# Designing a minibinder against a phosphoesterase

This phosphoesterase site mixes loops, rich in polar side chains and backbone groups, with hydrophobic patches and acidic residues on short helices. A binder has to cover the greasy parts without stranding polar groups away from water. All structures here come from a model, and effects on binding are predicted by scoring those interfaces, not measured.

Target: MKLMFASDIHGSLPATERVLERFAQSGARWLVILGDVLNHGPRNALPEGYAPAQVAERLNAVATQIIAVRGNCDSEVDQMLLHFPITAPWQQILTQERRLFLTHGHLFGPTNLPALHTGDVLVYGHTHLPVAQQQEGLYHFNPGSVSIPKGGYAASYGILDDNVLSVIALNDQSIIAQVAINS

Starting binder, 92 residues: MDDLADFLEEAVKNGKNKKFIKKFVKLIKNYSKKSKEEGLKAREEVYDELKDIDKELAEEIFDKLKKISKNMKEEDKFLLLYYAAQDFAEIL

Predicted starting complex, target first:
Amino acid sequence: MKLMFASDIHGSLPATERVLERFAQSGARWLVILGDVLNHGPRNALPEGYAPAQVAERLNAVATQIIAVRGNCDSEVDQMLLHFPITAPWQQILTQERRLFLTHGHLFGPTNLPALHTGDVLVYGHTHLPVAQQQEGLYHFNPGSVSIPKGGYAASYGILDDNVLSVIALNDQSIIAQVAINS
Amino acid sequence: MDDLADFLEEAVKNGKNKKFIKKFVKLIKNYSKKSKEEGLKAREEVYDELKDIDKELAEEIFDKLKKISKNMKEEDKFLLLYYAAQDFAEIL
């Protein structure tokens, strides 16, 4: 199973175009968007090329391939613009071996875990900090922000491929963080 | 946008601005339910109604939004206004 992850877009058109280019190149059938799609966010400067209506138009072109969860900055107007559902506070992808629990990070997250089994994956955003690690029997995965990276990291996205979770720099595709999922 | 974000945060902390902020949020929520074309017209109407409550505060908010958005397309200008009101609502 191959999935691509993008988070915390915050209305950046250049970041969106780059994400879609990486998605097309990746061979993944599904793009998972972990929220904060159009709104710049009250604590952020406007990202480069802030154009939320155009971001919505670009994402809508691949709306049938998008699985998304609501971030703290997403609201009803975002749902009016986006053709894929954005209002779910969490979603789950179930395999034979494990659950991937998808959340933005402001409701559930590393400090407020849902009920998960050993070997499950917590996928979240919100912090704009890349994470790919195993901790206390769970896998923690944050693809970072595609537009507003923090902590001195590059803008980044995520890939799950062949049971490996990778955070990848958007510009040069170097690996920022990685963890192998053991069965 | 840093300047607007700092201004909004300070305005929320100042309790005497509370009536203005609640009206702003209410107006934007009402207009966000309208068509895209109607939403573009709503910005002027929101501004006029807020001036009746506090002219100086309305002018300062909309001047900051105008500076930030001067090179943006009209639909993005309305979204910026909506997101400003949403940020107030989340802080309240």

The binder initially meets the site mostly through helix 5. Each mutant is built on the running best and compared with it.

## D87N

Binder D87, on helix 5, rests against target P42. The binder bearing D87N is predicted to stick better than the starting design and becomes the running best. N87 hydrogen-bonds to target N39, H40 and the G41 backbone, while binder L80 and I91 gain contacts. An amide can donate hydrogen bonds where a carboxylate cannot, which probably suits this loop.

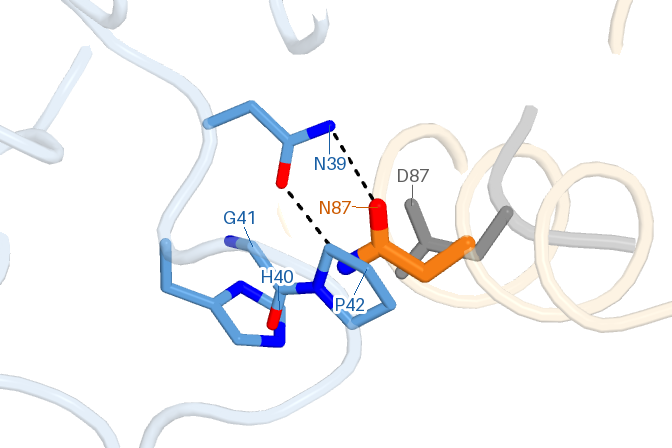
D87N beside target N39, H40, G41 and P42, with the old side chain gray, the new one orange and target residues blue. Throughout, dashed lines are the polar contacts of just the one model drawn; the discussion ignores those that don't recur across predictions.

## S32T

Binder S32, in a loop, grazes target V77 and M80. The mutant's affinity is estimated to be close to that of the running best, so S32 stays. Threonine does settle against V77, but one extra methyl apparently adds too little to matter.

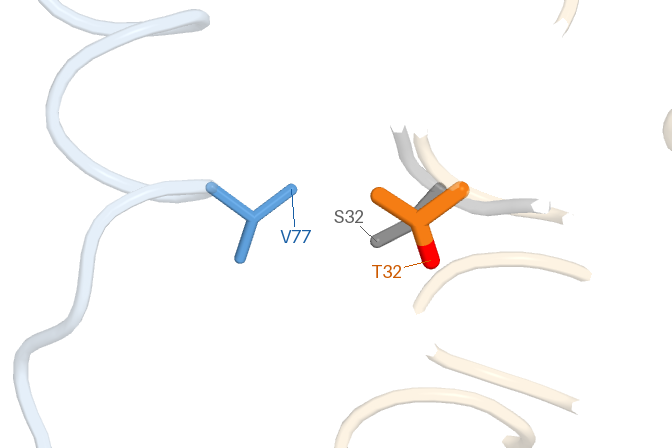
S32T near target V77.

## E9I+D76N

Binder E9, on helix 1, forms a salt bridge with target R43. D76, on helix 5, lies against target A51 and P52 and hydrogen-bonds to Q54 and the A53 backbone. This mutant is predicted to bind more strongly, and both mutations are kept. I9 gives up the salt bridge, N76 preserves the aspartate's contacts, and binder E75 and E90 gain hydrogen bonds to target Q54 and N72. Shedding negative charge near a partly acidic site may help, though neither mutation can be credited alone.

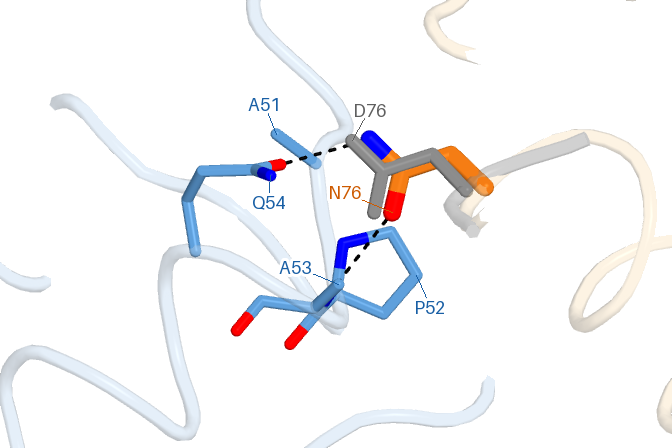
D76N with target A51, P52, A53 and Q54.

## K73Y

Binder K73, in the loop before helix 5, now only brushes target Q54. The mutant is expected to bind far less avidly than the running best and is dropped. The model cannot place it reliably, and so faint an original contact does not explain why.

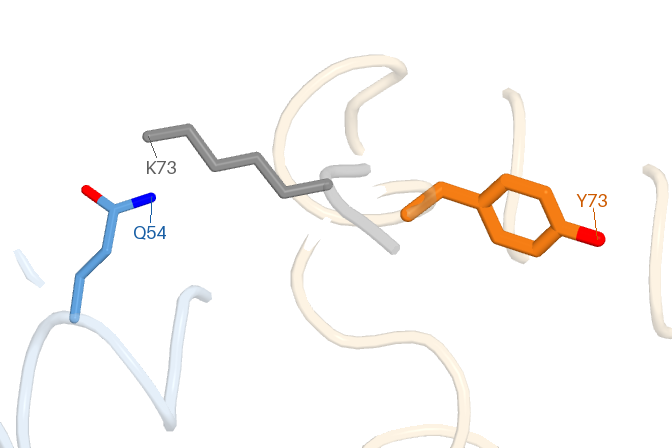
K73Y near target Q54.

## Q86M

Binder Q86, on helix 5, hydrogen-bonds to target S75. The predicted consequence of Q86M for complex formation is a gain, and it is carried forward. Methionine lies against S75, and binder L79 and Y83 make contact with target V77. A long, flexible, nonpolar chain seems to serve better here than the hydrogen bond.

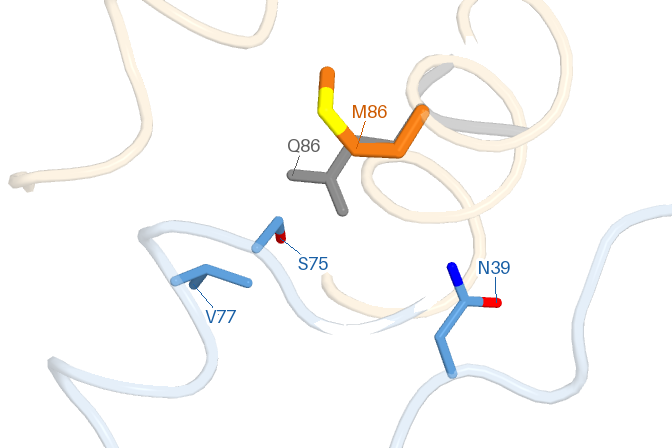
Q86M with target N39, S75 and V77.

## D3L+K73R

Binder D3, on helix 1, has no lasting target contact, and K73 skims target Q54. This mutant is expected to bind much more weakly, so it is set aside. L3 reaches target A45 and R73 stays marginal, but binder L79 and Y83 lose target V77, and E90 loses N72. The cost may lie in a shift of helix 5, which cannot be pinned on either mutation.

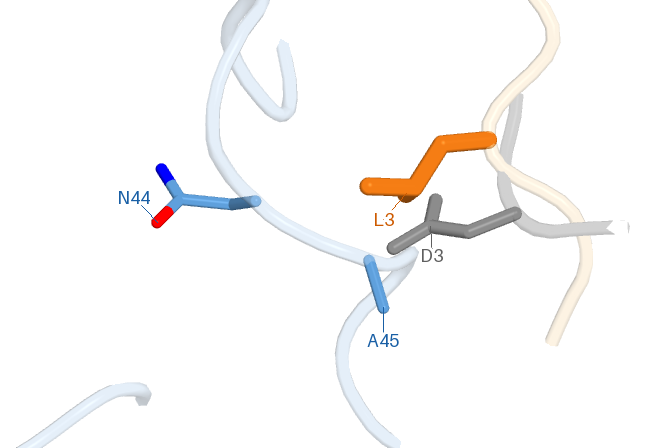
D3L near target N44 and A45.

## L79K

Binder L79, on helix 5, nestles among target P52, A53, V77 and L81. The binder bearing L79K is predicted to stick far worse, and leucine stays. No dependable complex emerges, probably because this nonpolar patch offers nothing to compensate a buried charge.

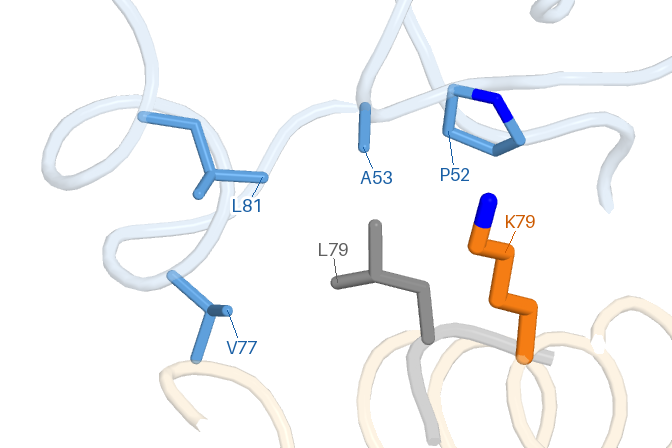
L79K among target P52, A53, V77 and L81.

## Y83W

Binder Y83, midway along helix 5, touches target L38, N39, P52 and V77 and hydrogen-bonds to D78. The mutant's affinity is estimated to be far lower, and it is discarded. Tryptophan keeps the D78 bond, but both it and binder L79 lose V77. The larger ring plausibly crowds the pocket and displaces the helix.

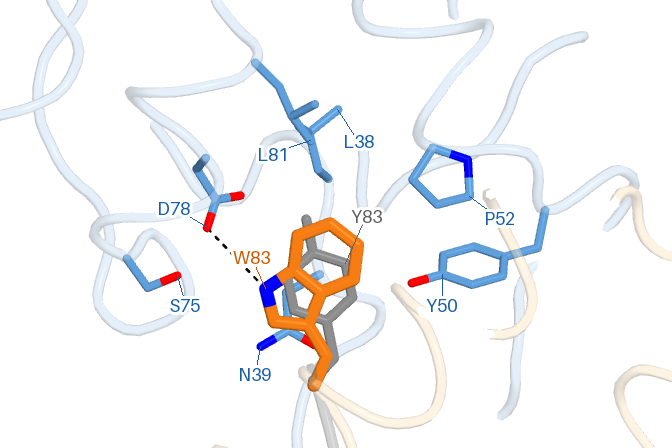
Y83W with target L38, N39, Y50, P52, S75, D78 and L81.

## M86N

Binder M86 rests on target S75. The mutant is predicted to show much weaker binding, so methionine is retained. Asparagine hardly reaches S75. Being shorter than both glutamine and methionine, it probably leaves a gap.

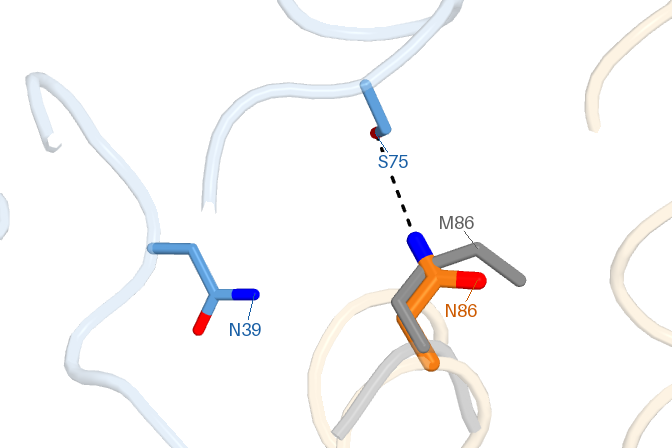
M86N near target N39 and S75.

## M72P+E75K+M86L

Binder M72, in a loop, grazes target L46 and Y50. E75, on helix 5, touches target A53 and hydrogen-bonds to Q54, and M86 meets S75. The mutant is expected to bind far less avidly and is not kept. Its placement is uncertain, and a stiffened loop, a reversed charge or leucine's shorter reach could each be responsible.

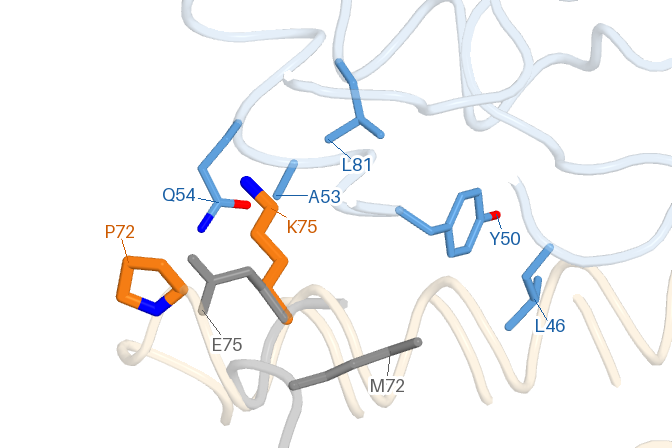
M72P+E75K with target L46, Y50, A53, Q54 and L81.

## I68L+L80D

Binder I68, on helix 4, leans on target L46, while L80, on helix 5, lightly touches H40, L46 and Y50. The computed effect on complex formation is a large loss, and the running best stands. The model finds no convincing arrangement. A carboxylate facing L46 and Y50 is the more obvious suspect, but I68L is not tested separately.

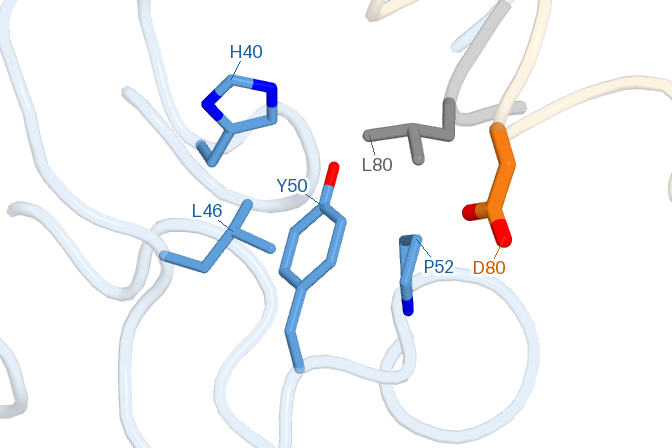
L80D near target H40, L46, Y50 and P52.

## I68H+K73S+N87M

Binder I68 contacts target L46, K73 brushes Q54, and N87 hydrogen-bonds to N39 and the G41 backbone. This mutant is expected to show much weaker binding and is dropped. H68 slips away from L46, S73 remains peripheral, and M87 keeps only P42. Binder E75 and E90 also lose hydrogen bonds. Methionine cannot replace the amide's bonds, which may account for part of the decline.

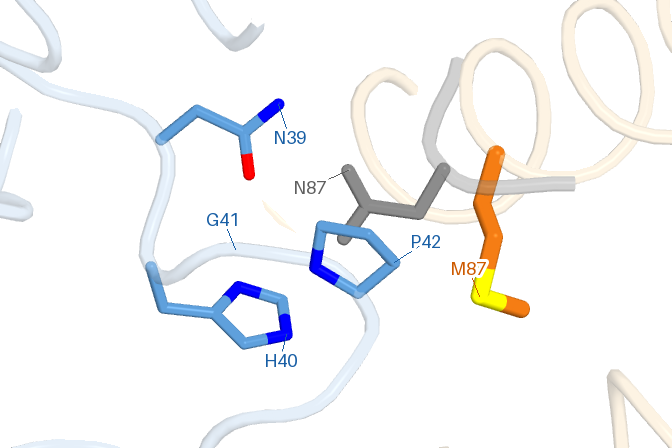
N87M beside target N39, H40, G41 and P42.

## E75F+Y83K

Binder E75 engages target A53 and Q54, and Y83 fills the pocket lined by L38, P52 and D78. The binder bearing both mutations is predicted to stick far worse, and neither is kept. The complex is too uncertain to read. Phenylalanine cannot hydrogen-bond to Q54 and lysine lacks a ring to fill the pocket, so either could contribute.

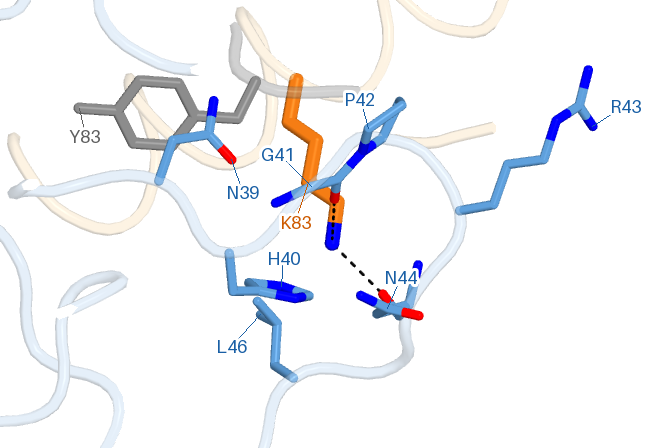
Y83K with target N39, H40, G41, P42, R43, N44 and L46.

## N76D+N87H

Binder N76 hydrogen-bonds to target Q54 and the A53 backbone, and N87 to N39 and the G41 backbone. The mutant's affinity is estimated to be far lower, so both asparagines stay. D76 loses Q54, while H87 keeps N39 but loses the backbone bond. Aspartate does bond to Q54 in the starting design, so that loss may reflect a shifted fit caused by the pair.

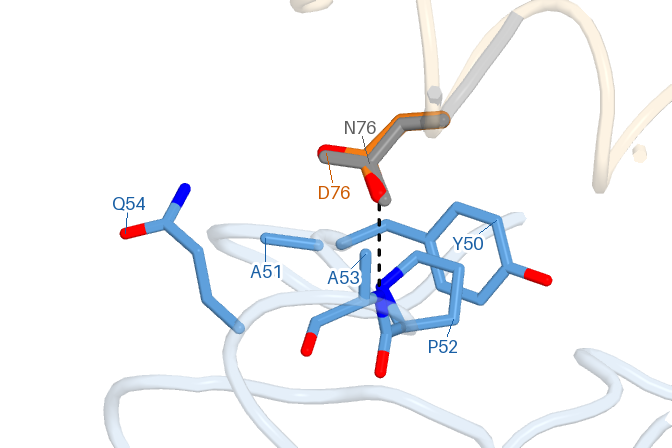
N76D with target Y50, A51, P52, A53 and Q54.

## K33F

Binder K33, in a loop, makes only glancing contact with target E76 and M80. The mutant is predicted to bind more strongly and becomes the running best. F33 sits against target V77, which binder L79 relinquishes, and binder E90 gains a salt bridge with target R43. The ring likely covers this hydrophobic edge better than lysine can.

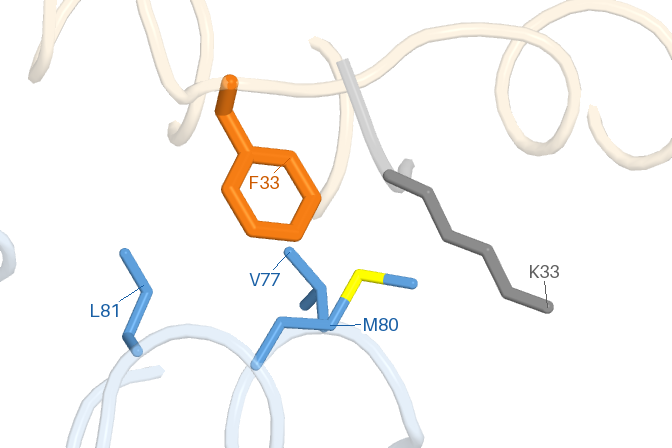
K33F near target V77, M80 and L81, with the old binder overlaid on the new pose.

## Y31K+Y83H+I91L

Binder Y31, in a loop, has no persistent target contact. Y83 occupies its pocket and bonds to target D78, and I91, at the end of helix 5, touches P42. The mutant is expected to bind more avidly, and all three mutations are kept. K31 stays off the target, H83 hydrogen-bonds to Y50 as well as D78, and L91 extends to R43, though E90's salt bridge goes. Binder M72 and L80 close onto Y50. A compact polar ring may fit the pocket more snugly, but its share of the gain is not isolated.

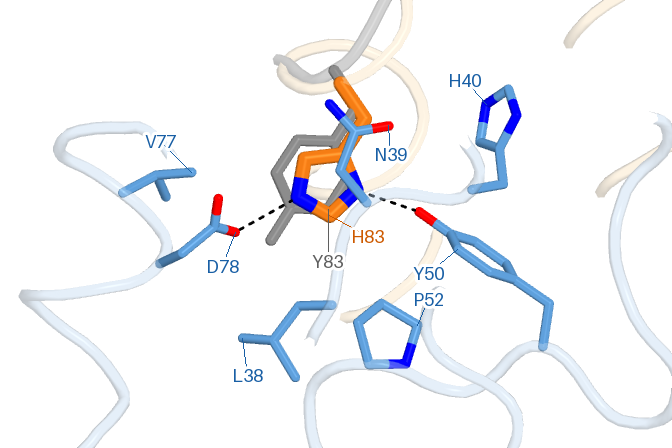
Y83H with target L38, N39, H40, Y50, P52, V77 and D78.

## N87A+E90Q

Binder N87 hydrogen-bonds to target N39, H40 and the G41 backbone, and E90, on helix 5, rests on P42. The predicted result for complex formation is a loss, so the running best is unchanged. A87 retains only P42, while Q90 adds contact with C73 and a hydrogen bond to N72. These additions apparently do not repay the lost bonds to the loop.

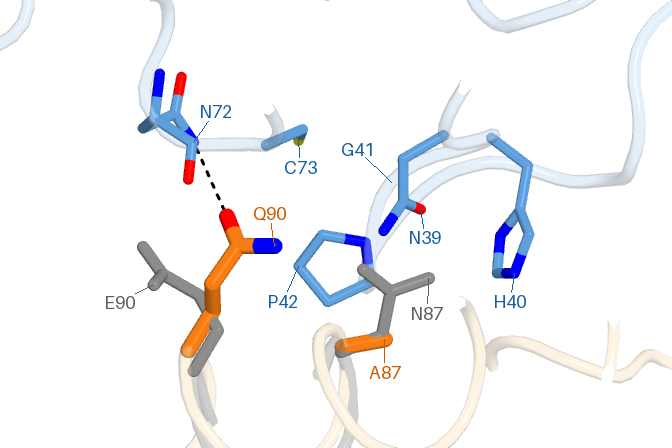
N87A+E90Q with target N39, H40, G41, P42, N72 and C73.

## The resulting design

The best design overall carries E9I+Y31K+K33F+D76N+Y83H+Q86M+D87N+I91L. It is predicted to bind far better than the start, with a confidently modelled interface.

Final binder: MDDLADFLIEAVKNGKNKKFIKKFVKLIKNKSFKSKEEGLKAREEVYDELKDIDKELAEEIFDKLKKISKNMKEENKFLLLYHAAMNFAELL

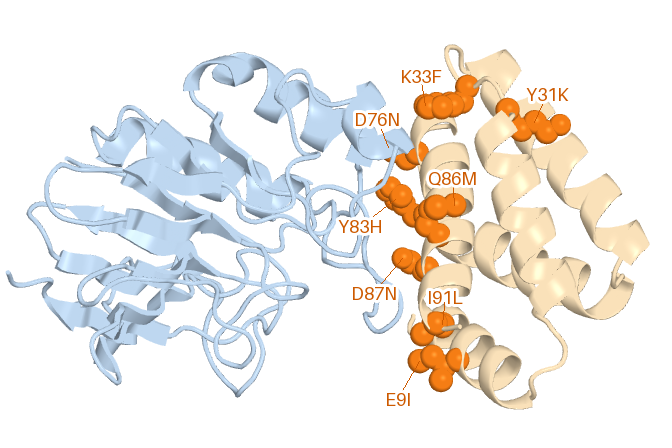
The final complex, with the target pale blue, the binder pale orange and side chains that differ from the start as orange spheres.

## What this target wants

The predictions favor an interface carried by binder helix 5. They prefer asparagine at 87 to bond with the target's N39–G41 loop, a long nonpolar chain at 86 over S75, and leucine at 79 against P52, A53 and L81. At 83 they favor a ring no larger than tyrosine that can hydrogen-bond to D78. Outside the helix, phenylalanine at 33 usefully covers V77 and M80.

With weaker support, since these positions change only in combination, they favor binder E75 and N76 facing target A53 and Q54, and hydrophobic residues at 68, 72 and 80 around L46 and Y50.

The models argue against lysine at 79, tryptophan at 83, a short polar residue at 86 and, less certainly, aspartate at 80. Every mutant replacing binder K73 also fares badly in the predictions, for reasons its contacts do not reveal.